# Fitting a two-helix minibinder to a bacterial SCP2 domain

How does a small helical protein cover a surface where a tryptophan and several aliphatic side chains sit among polar groups? Burying the greasy parts is generally favorable, but any polar group buried with them needs a partner to replace the water it loses. That is the problem at this site on a bacterial SCP2 domain-containing protein.

Target sequence: MSTFPSLDYVQALRAHCNSLEPFNKATEWADVNLVLTFGEKRFWLKVYRGQIIDVMEYLPMSNAFGYRVVVSGQEDAWRDLMSGTKSWALLSTGRITIDGDLLEANRIHEALCLLVESLADVPEEK

Starting binder: PSKDELDIMIPRLLAEEQNLKAIISELEKRIRAGDEEARRLRAERLRELRRVQRRIQELAEEWEAQ

Folding the sequences together gives this model.
Amino acid sequence: MSTFPSLDYVQALRAHCNSLEPFNKATEWADVNLVLTFGEKRFWLKVYRGQIIDVMEYLPMSNAFGYRVVVSGQEDAWRDLMSGTKSWALLSTGRITIDGDLLEANRIHEALCLLVESLADVPEEK
Amino acid sequence: PSKDELDIMIPRLLAEEQNLKAIISELEKRIRAGDEEARRLRAERLRELRRVQRRIQELAEEWEAQ
């Protein structure tokens, strides 16, 4: 059951992003780890050479893995996106943010936008 | 501009905003390393950033008004 926000949902999001040619192209040279935050739930994603190749729940006290980029928002911001609110509206108002190593974030900016937009295309399964 | 044109323009400006933030972040590292020229360059990029942010706000308001 892929209920937002859960690891199963993030695996579905990963599969969706990996199916997008623009995402594959925007990340073809990437070797970067990021944290995706849905309110209090955090997920670590590894982006390598055109694909999200691993995901896991991020637990700061127990995870030794590094990351350079954080994409964050409260659960209601993400649910508004899933309901049709424009991704640029959430980004421009700071309801969803891209932080961390800004040089790295800039290098993959298009891929981060595609990742955020993809929540509108990955429905919850109940 | 139409809603469709705004849907194209606003994301492009967000990309420019992100690029300026990245440049400013690198200039801040140079300032901490003692590069005084980086202070002037940072000030210039901050002015650019503020202009882009105002433009994004203007276009977002236009989109809402339609």

All structures and changes in binding here are computed, not measured. Each step mutates the parent, meaning the best design so far. The binder has 66 residues, so any higher residue number belongs to the target.

At the start, binder residues D7, I10, P11 and L14 on helix 1, with A60 and W63 on helix 2, surround target W88. Farther along helix 1, Q18, N19, A22 and E26 meet target H109, N106, L102 and L103, respectively.

## Helix 1 at target W88 and L102

Step 1 is P11F, predicted to be strongly affinity-reducing. The parent's proline rests against target W88, while the phenylalanine variant cannot be placed reliably on the target. A compact ring may suit this space better than a projecting aromatic one, though the proline could also be shaping the helix.

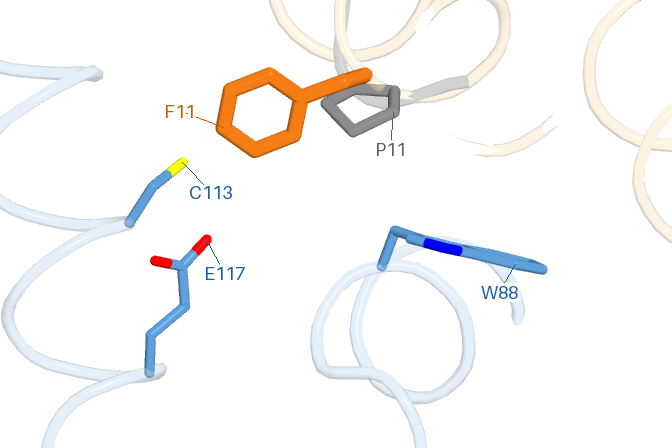
P11F laid onto the parent's pose near target W88, C113 and E117, with the old side chain gray, the new one orange and target residues blue. Throughout, dashed lines are the polar contacts of just the one model drawn; some don't hold up in repeat predictions, and the text doesn't count them.

As a result of D7L/A22I in step 2, much of the predicted affinity is lost. D7 forms a salt bridge with target K86 and a hydrogen bond to W88, and A22 touches L102. A leucine side chain can make neither polar interaction, but with two mutations and no dependable binding geometry, this step cannot divide the blame.

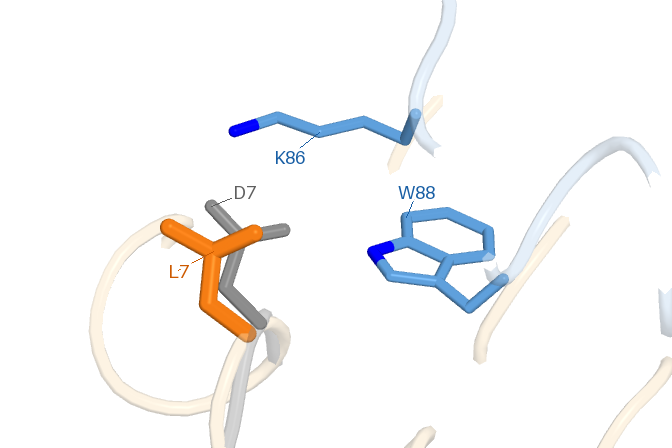
D7L laid onto the parent's pose, beside target K86 and W88.

In step 3, the model says A22Y weakens the interface. Tyrosine keeps alanine's contact with target L102 and also reaches L103, so the contacts alone do not explain the drop. Accommodating a rigid ring may cost more than the extra contact returns.

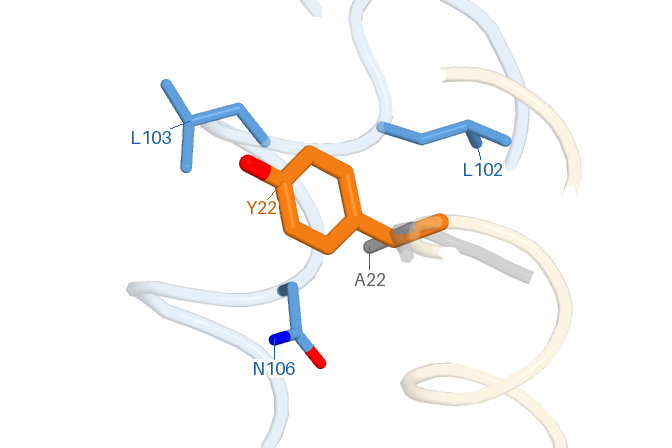
A22Y with target L102, L103 and N106.

Step 4, L14D/Q18L, is predicted to be far worse than the parent. L14 lies against target W88 and S92, whereas aspartate only grazes those residues, L91 and H109. Leucine at 18 keeps the H109 contact and adds A105 and N106. Putting a charge in a largely nonpolar spot is the likelier culprit, although neither mutation is isolated.

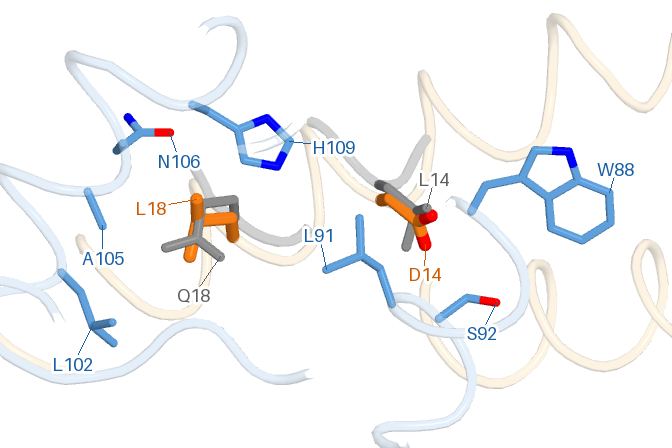
L14D/Q18L among target W88, L91, S92, A105, N106 and H109.

Step 5, L14Y, is classed by the prediction as strongly affinity-reducing. Tyrosine retains target S92 and reaches L91 and H109, but gives up leucine's contact with W88. The longer, flatter side chain probably cannot settle where leucine does.

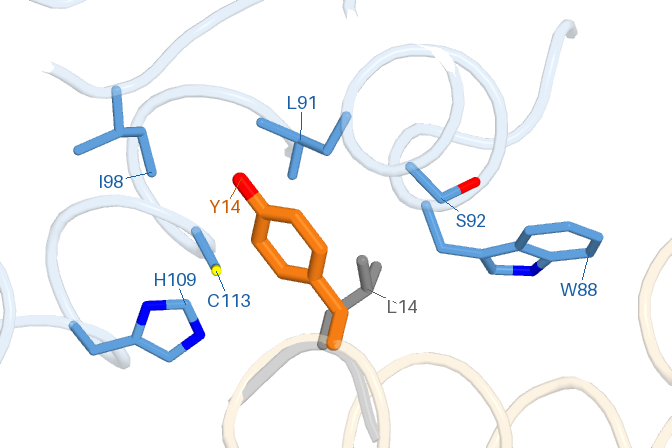
L14Y with target W88, L91, S92 and H109.

With A22I alone in step 6, predicted affinity falls sharply, and the binder has no well-defined position on the target. This mutation is therefore enough for a loss like that in step 2, leaving the effect of D7L unknown. Isoleucine branches right beside the backbone, which may crowd the spot where alanine meets target L102.

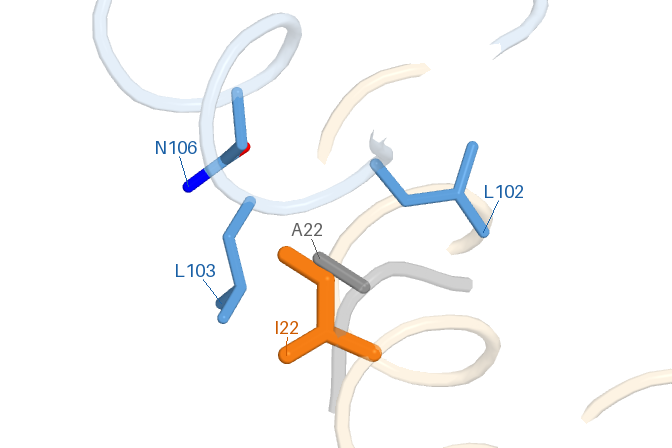
A22I beside target L102, L103 and N106.

The model says step 7, I10V/L14F, greatly weakens the interface. Both original residues touch target W88, and L14 also touches S92. The variant gives no trustworthy complex to inspect. Shrinking one side chain while enlarging its neighbor plausibly spoils the fit around the tryptophan, even though both stay hydrophobic.

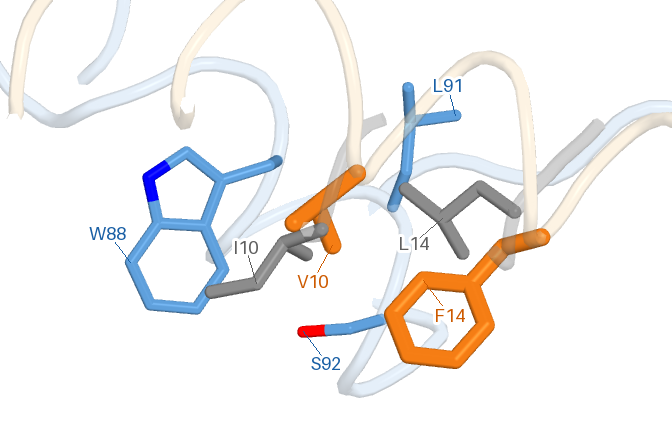
I10V/L14F with target W88, L91 and S92.

Against the parent, I10V/I56M in step 8 is computed to be far worse. Valine still touches target W88, and methionine on helix 2 sits against S92, which I56 only brushes. Binder L6 also gains contact with W88, and L14 with L91. These contacts do not account for the loss, a reminder that touching more residues need not mean fitting better.

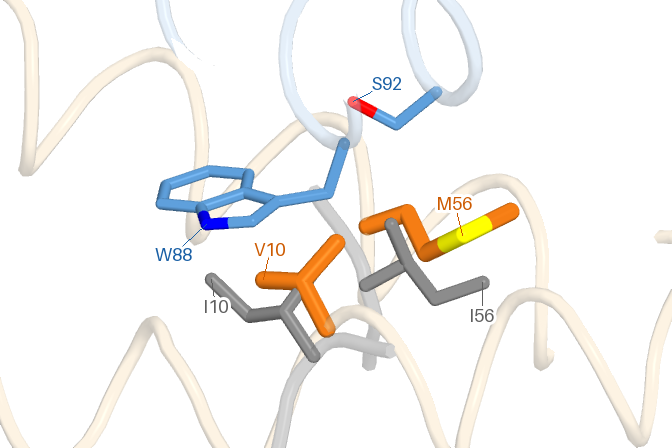
I10V/I56M with target W88 and S92.

Step 9, D7E/A22L, comes out as strongly affinity-reducing in the model, with no reliable bound arrangement. Glutamate keeps the charge facing target K86 and W88 but lengthens its reach, while leucine adds bulk where alanine meets L102. Either could upset the fit. The starting design is still the parent.

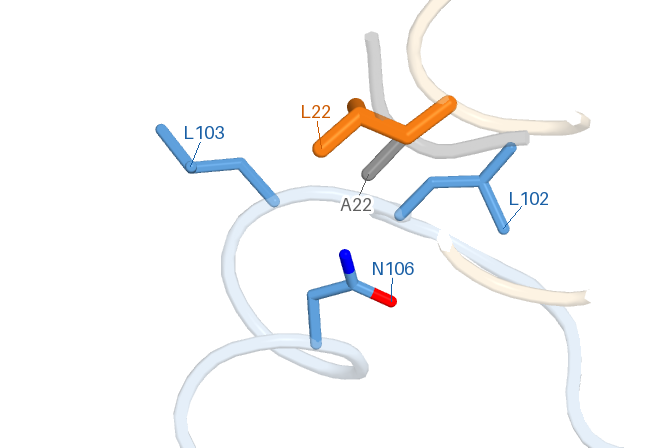
A22L near target L102, L103 and N106.

## The middle of helix 1 and its neighbors

As a result of E17R in step 10, predicted affinity is gained. Glutamate has no persistent target contact, but arginine hydrogen-bonds to the backbone of target L91 and S92 and lies against S92. Its length and hydrogen-bond donors probably let it reach carbonyl oxygens that a carboxylate cannot satisfy. Elsewhere, binder L14 picks up L91, and Q18 hydrogen-bonds to the backbone of target I98. E17R is carried forward.

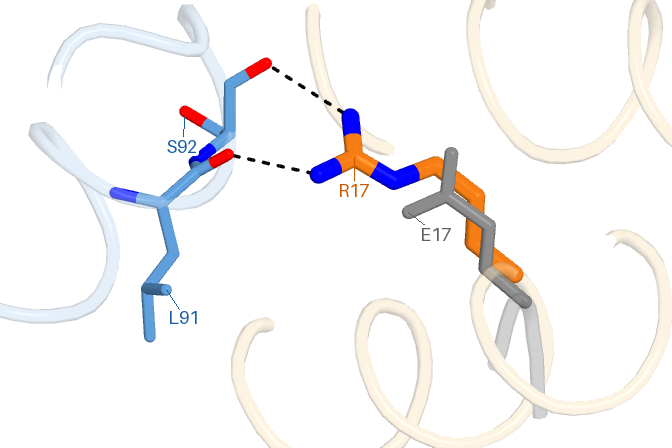
E17R beside target L91 and S92.

In step 11, the model says Q18M/L41Q strengthens the interface. Methionine gives up glutamine's hydrogen bond to I98, keeps H109, and nestles against target I98, A105 and N106. A flexible, nonpolar chain seems well suited to this patch between strand and helix. Binder A22 also gains contact with N106, and S25 with L102. Position 41 on helix 2 has no lasting target contact before or after, so Q18M is the likelier contributor, but it is not tested alone. Both mutations join the parent.

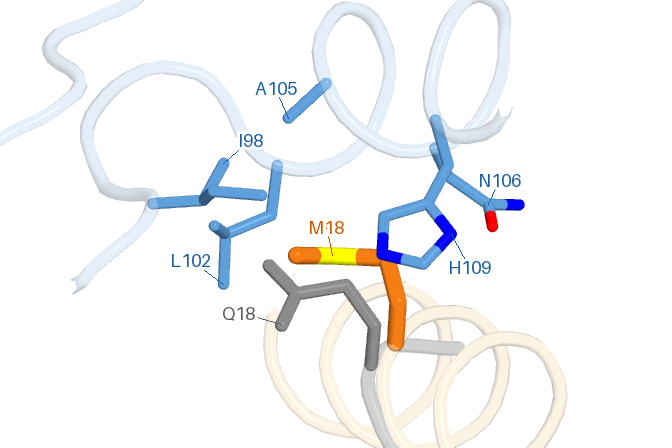
Q18M among target I98, L102, A105, N106 and H109.

Step 12, D7E/R17K, is predicted to be worse than this new parent. Glutamate keeps the salt bridge to target K86 but loses the hydrogen bond to W88. Lysine loses arginine's backbone hydrogen bonds and only skims S92. Both swaps preserve charge, which suggests that geometry matters at one or both positions.

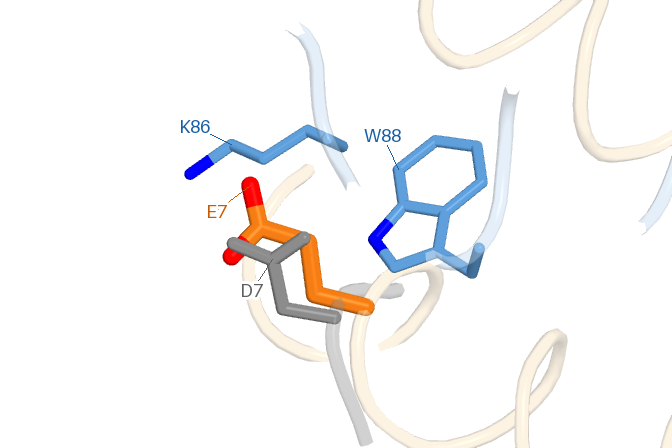
D7E with target K86 and W88.

Step 13 is L14D/M18I, and its predicted class is strongly affinity-reducing. In the parent, these positions span the site from target W88 and S92 to I98, A105, N106 and H109. The variant has no credible placement. L14D also features in the large loss of step 4, but a shorter, branched residue at 18 could contribute too.

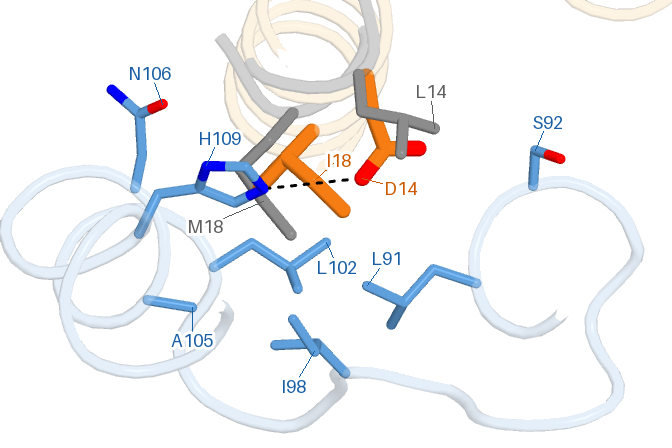
L14D/M18I with target L91, S92, I98, A105, N106 and H109.

## Back to the L102 and W88 patches

With A22K in step 14, predicted affinity is essentially neither gained nor lost. Lysine keeps target L102 and N106 and adds L103, while binder S25 loses its contact with L102. Size alone thus seems not to be the limit at 22: an unbranched, flexible chain may bend away where isoleucine or tyrosine cannot, although those were tried in a different parent. Alanine stays.

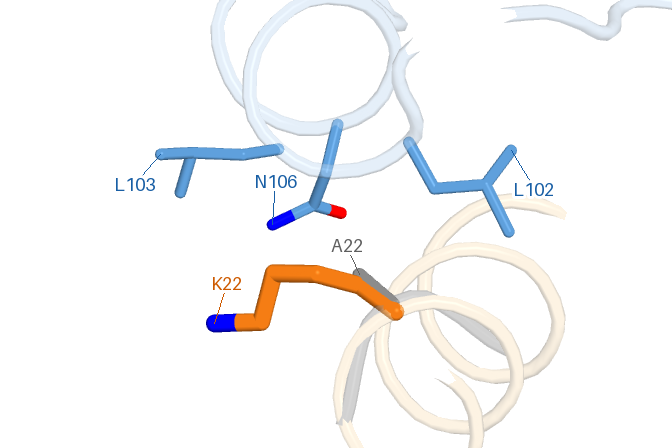
A22K beside target L102, L103 and N106.

The model says L14N, step 15, weakens the interface. Asparagine keeps target S92 but trades leucine's packing against W88 for a hydrogen bond to that residue's backbone. Binder M18 also loses A105. The new bond apparently does not repay the loss of nonpolar contact and the cost of taking an amide out of water.

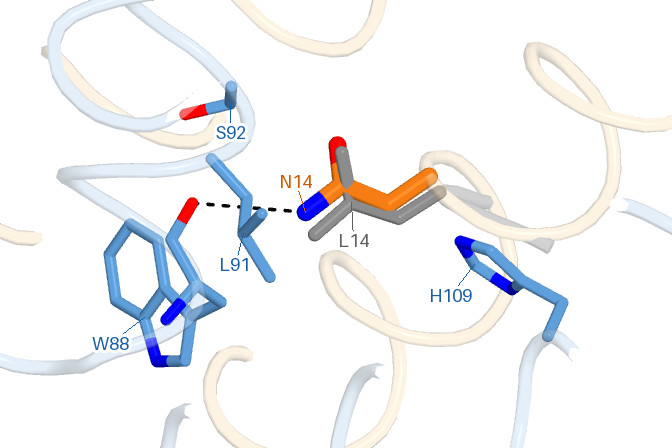
L14N with target W88, L91, S92 and H109.

Compared with the parent, I10R in step 16 is predicted to be far worse. Arginine still touches target W88, as isoleucine does, but its neighbors suffer. D7 loses both its salt bridge to K86 and its hydrogen bond to W88, and P11 comes away from W88. A long cation near K86 may compete for D7 or push this end of the helix out of place.

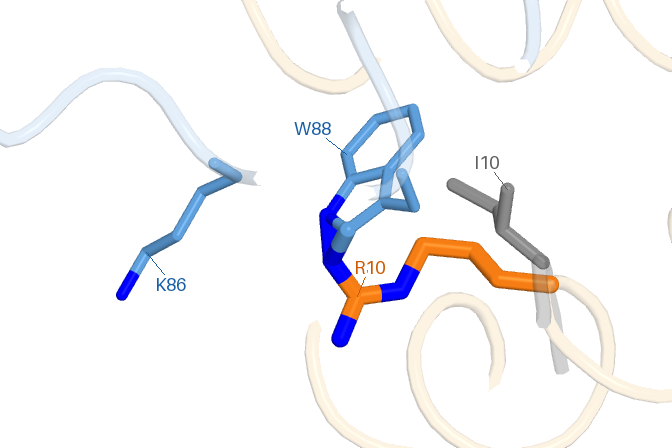
I10R beside target K86 and W88.

Step 17, L14F on its own, is computed to be strongly affinity-reducing. Where leucine sits against target W88 and S92, phenylalanine leaves the whole binding mode uncertain. Together with L14Y, this suggests that aromatic bulk fits poorly here, with or without a hydroxyl.

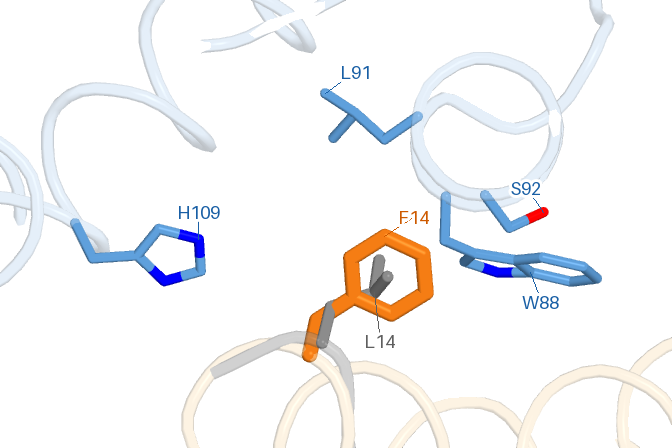
L14F with target W88, L91, S92 and H109.

## Polar side chains along helix 1

As a result of R17K/N19R in step 18, predicted affinity hardly moves, and the parent is kept. Lysine loses the hydrogen bonds to target L91 and S92 and finds no stable partner. Position 19 still hydrogen-bonds to N106, now through the binder's backbone, and binder K21 gains contact with L102. Those changes may offset a cost at 17, or R17K may cost little in this parent.

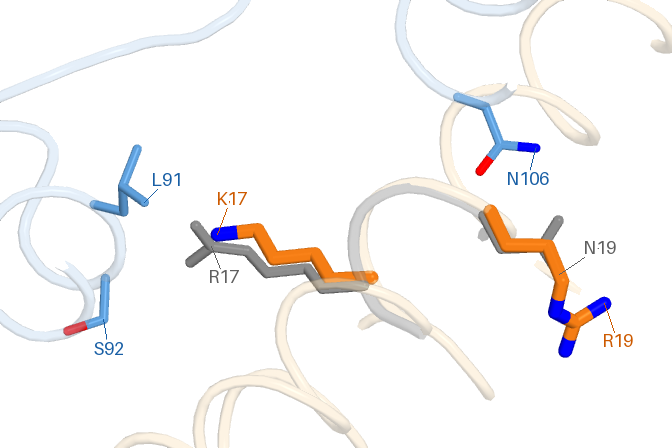
R17K/N19R with target L91, S92 and N106.

In step 19, the model says E26K leaves the interface about as strong as before. Glutamate touches target L103, while lysine makes no consistent contact. Tolerance of a charge reversal suggests that this peripheral position contributes little. The mutation is not carried forward.

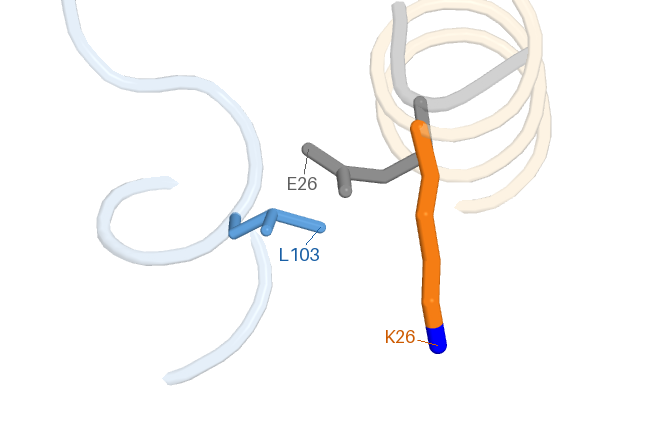
E26K near target L103.

## The interface as a whole

The best design is the parent from step 11, carrying E17R/Q18M/L41Q. It is predicted to bind far better than the start, and its interface is modelled with confidence.

Final binder: PSKDELDIMIPRLLAERMNLKAIISELEKRIRAGDEEARRQRAERLRELRRVQRRIQELAEEWEAQ

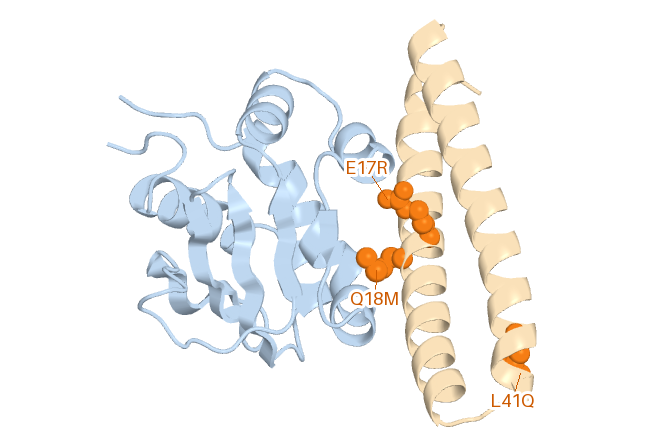
The final complex, with the target pale blue, the binder pale orange and the E17R/Q18M/L41Q side chains as orange spheres.

The predictions favor a closely fitted collar around target W88, made of binder D7, I10, P11 and L14 and backed by A60 and W63, which are never varied. Aspartate at 7 engages both K86 and W88, though it is only ever mutated alongside another position. Keep isoleucine at 10, proline at 11 and leucine at 14. Avoid arginine at 10, phenylalanine at 11, and aromatic or polar replacements at 14.

In the middle of helix 1, the predictions favor arginine at 17, reaching the backbone of target L91 and S92. They also favor methionine at 18, tested together with L41Q, lying across I98, A105, N106 and H109, with a hydrogen bond from position 19 to N106 alongside it.

Toward target L102 and L103, alanine or flexible lysine suits position 22, where branched and aromatic side chains are best avoided, and position 26 accepts either charge. Overall, the predictions favor preserving the fit around the tryptophan while using long side chains in the middle of the helix to reach the target's backbone and the neighboring nonpolar patch.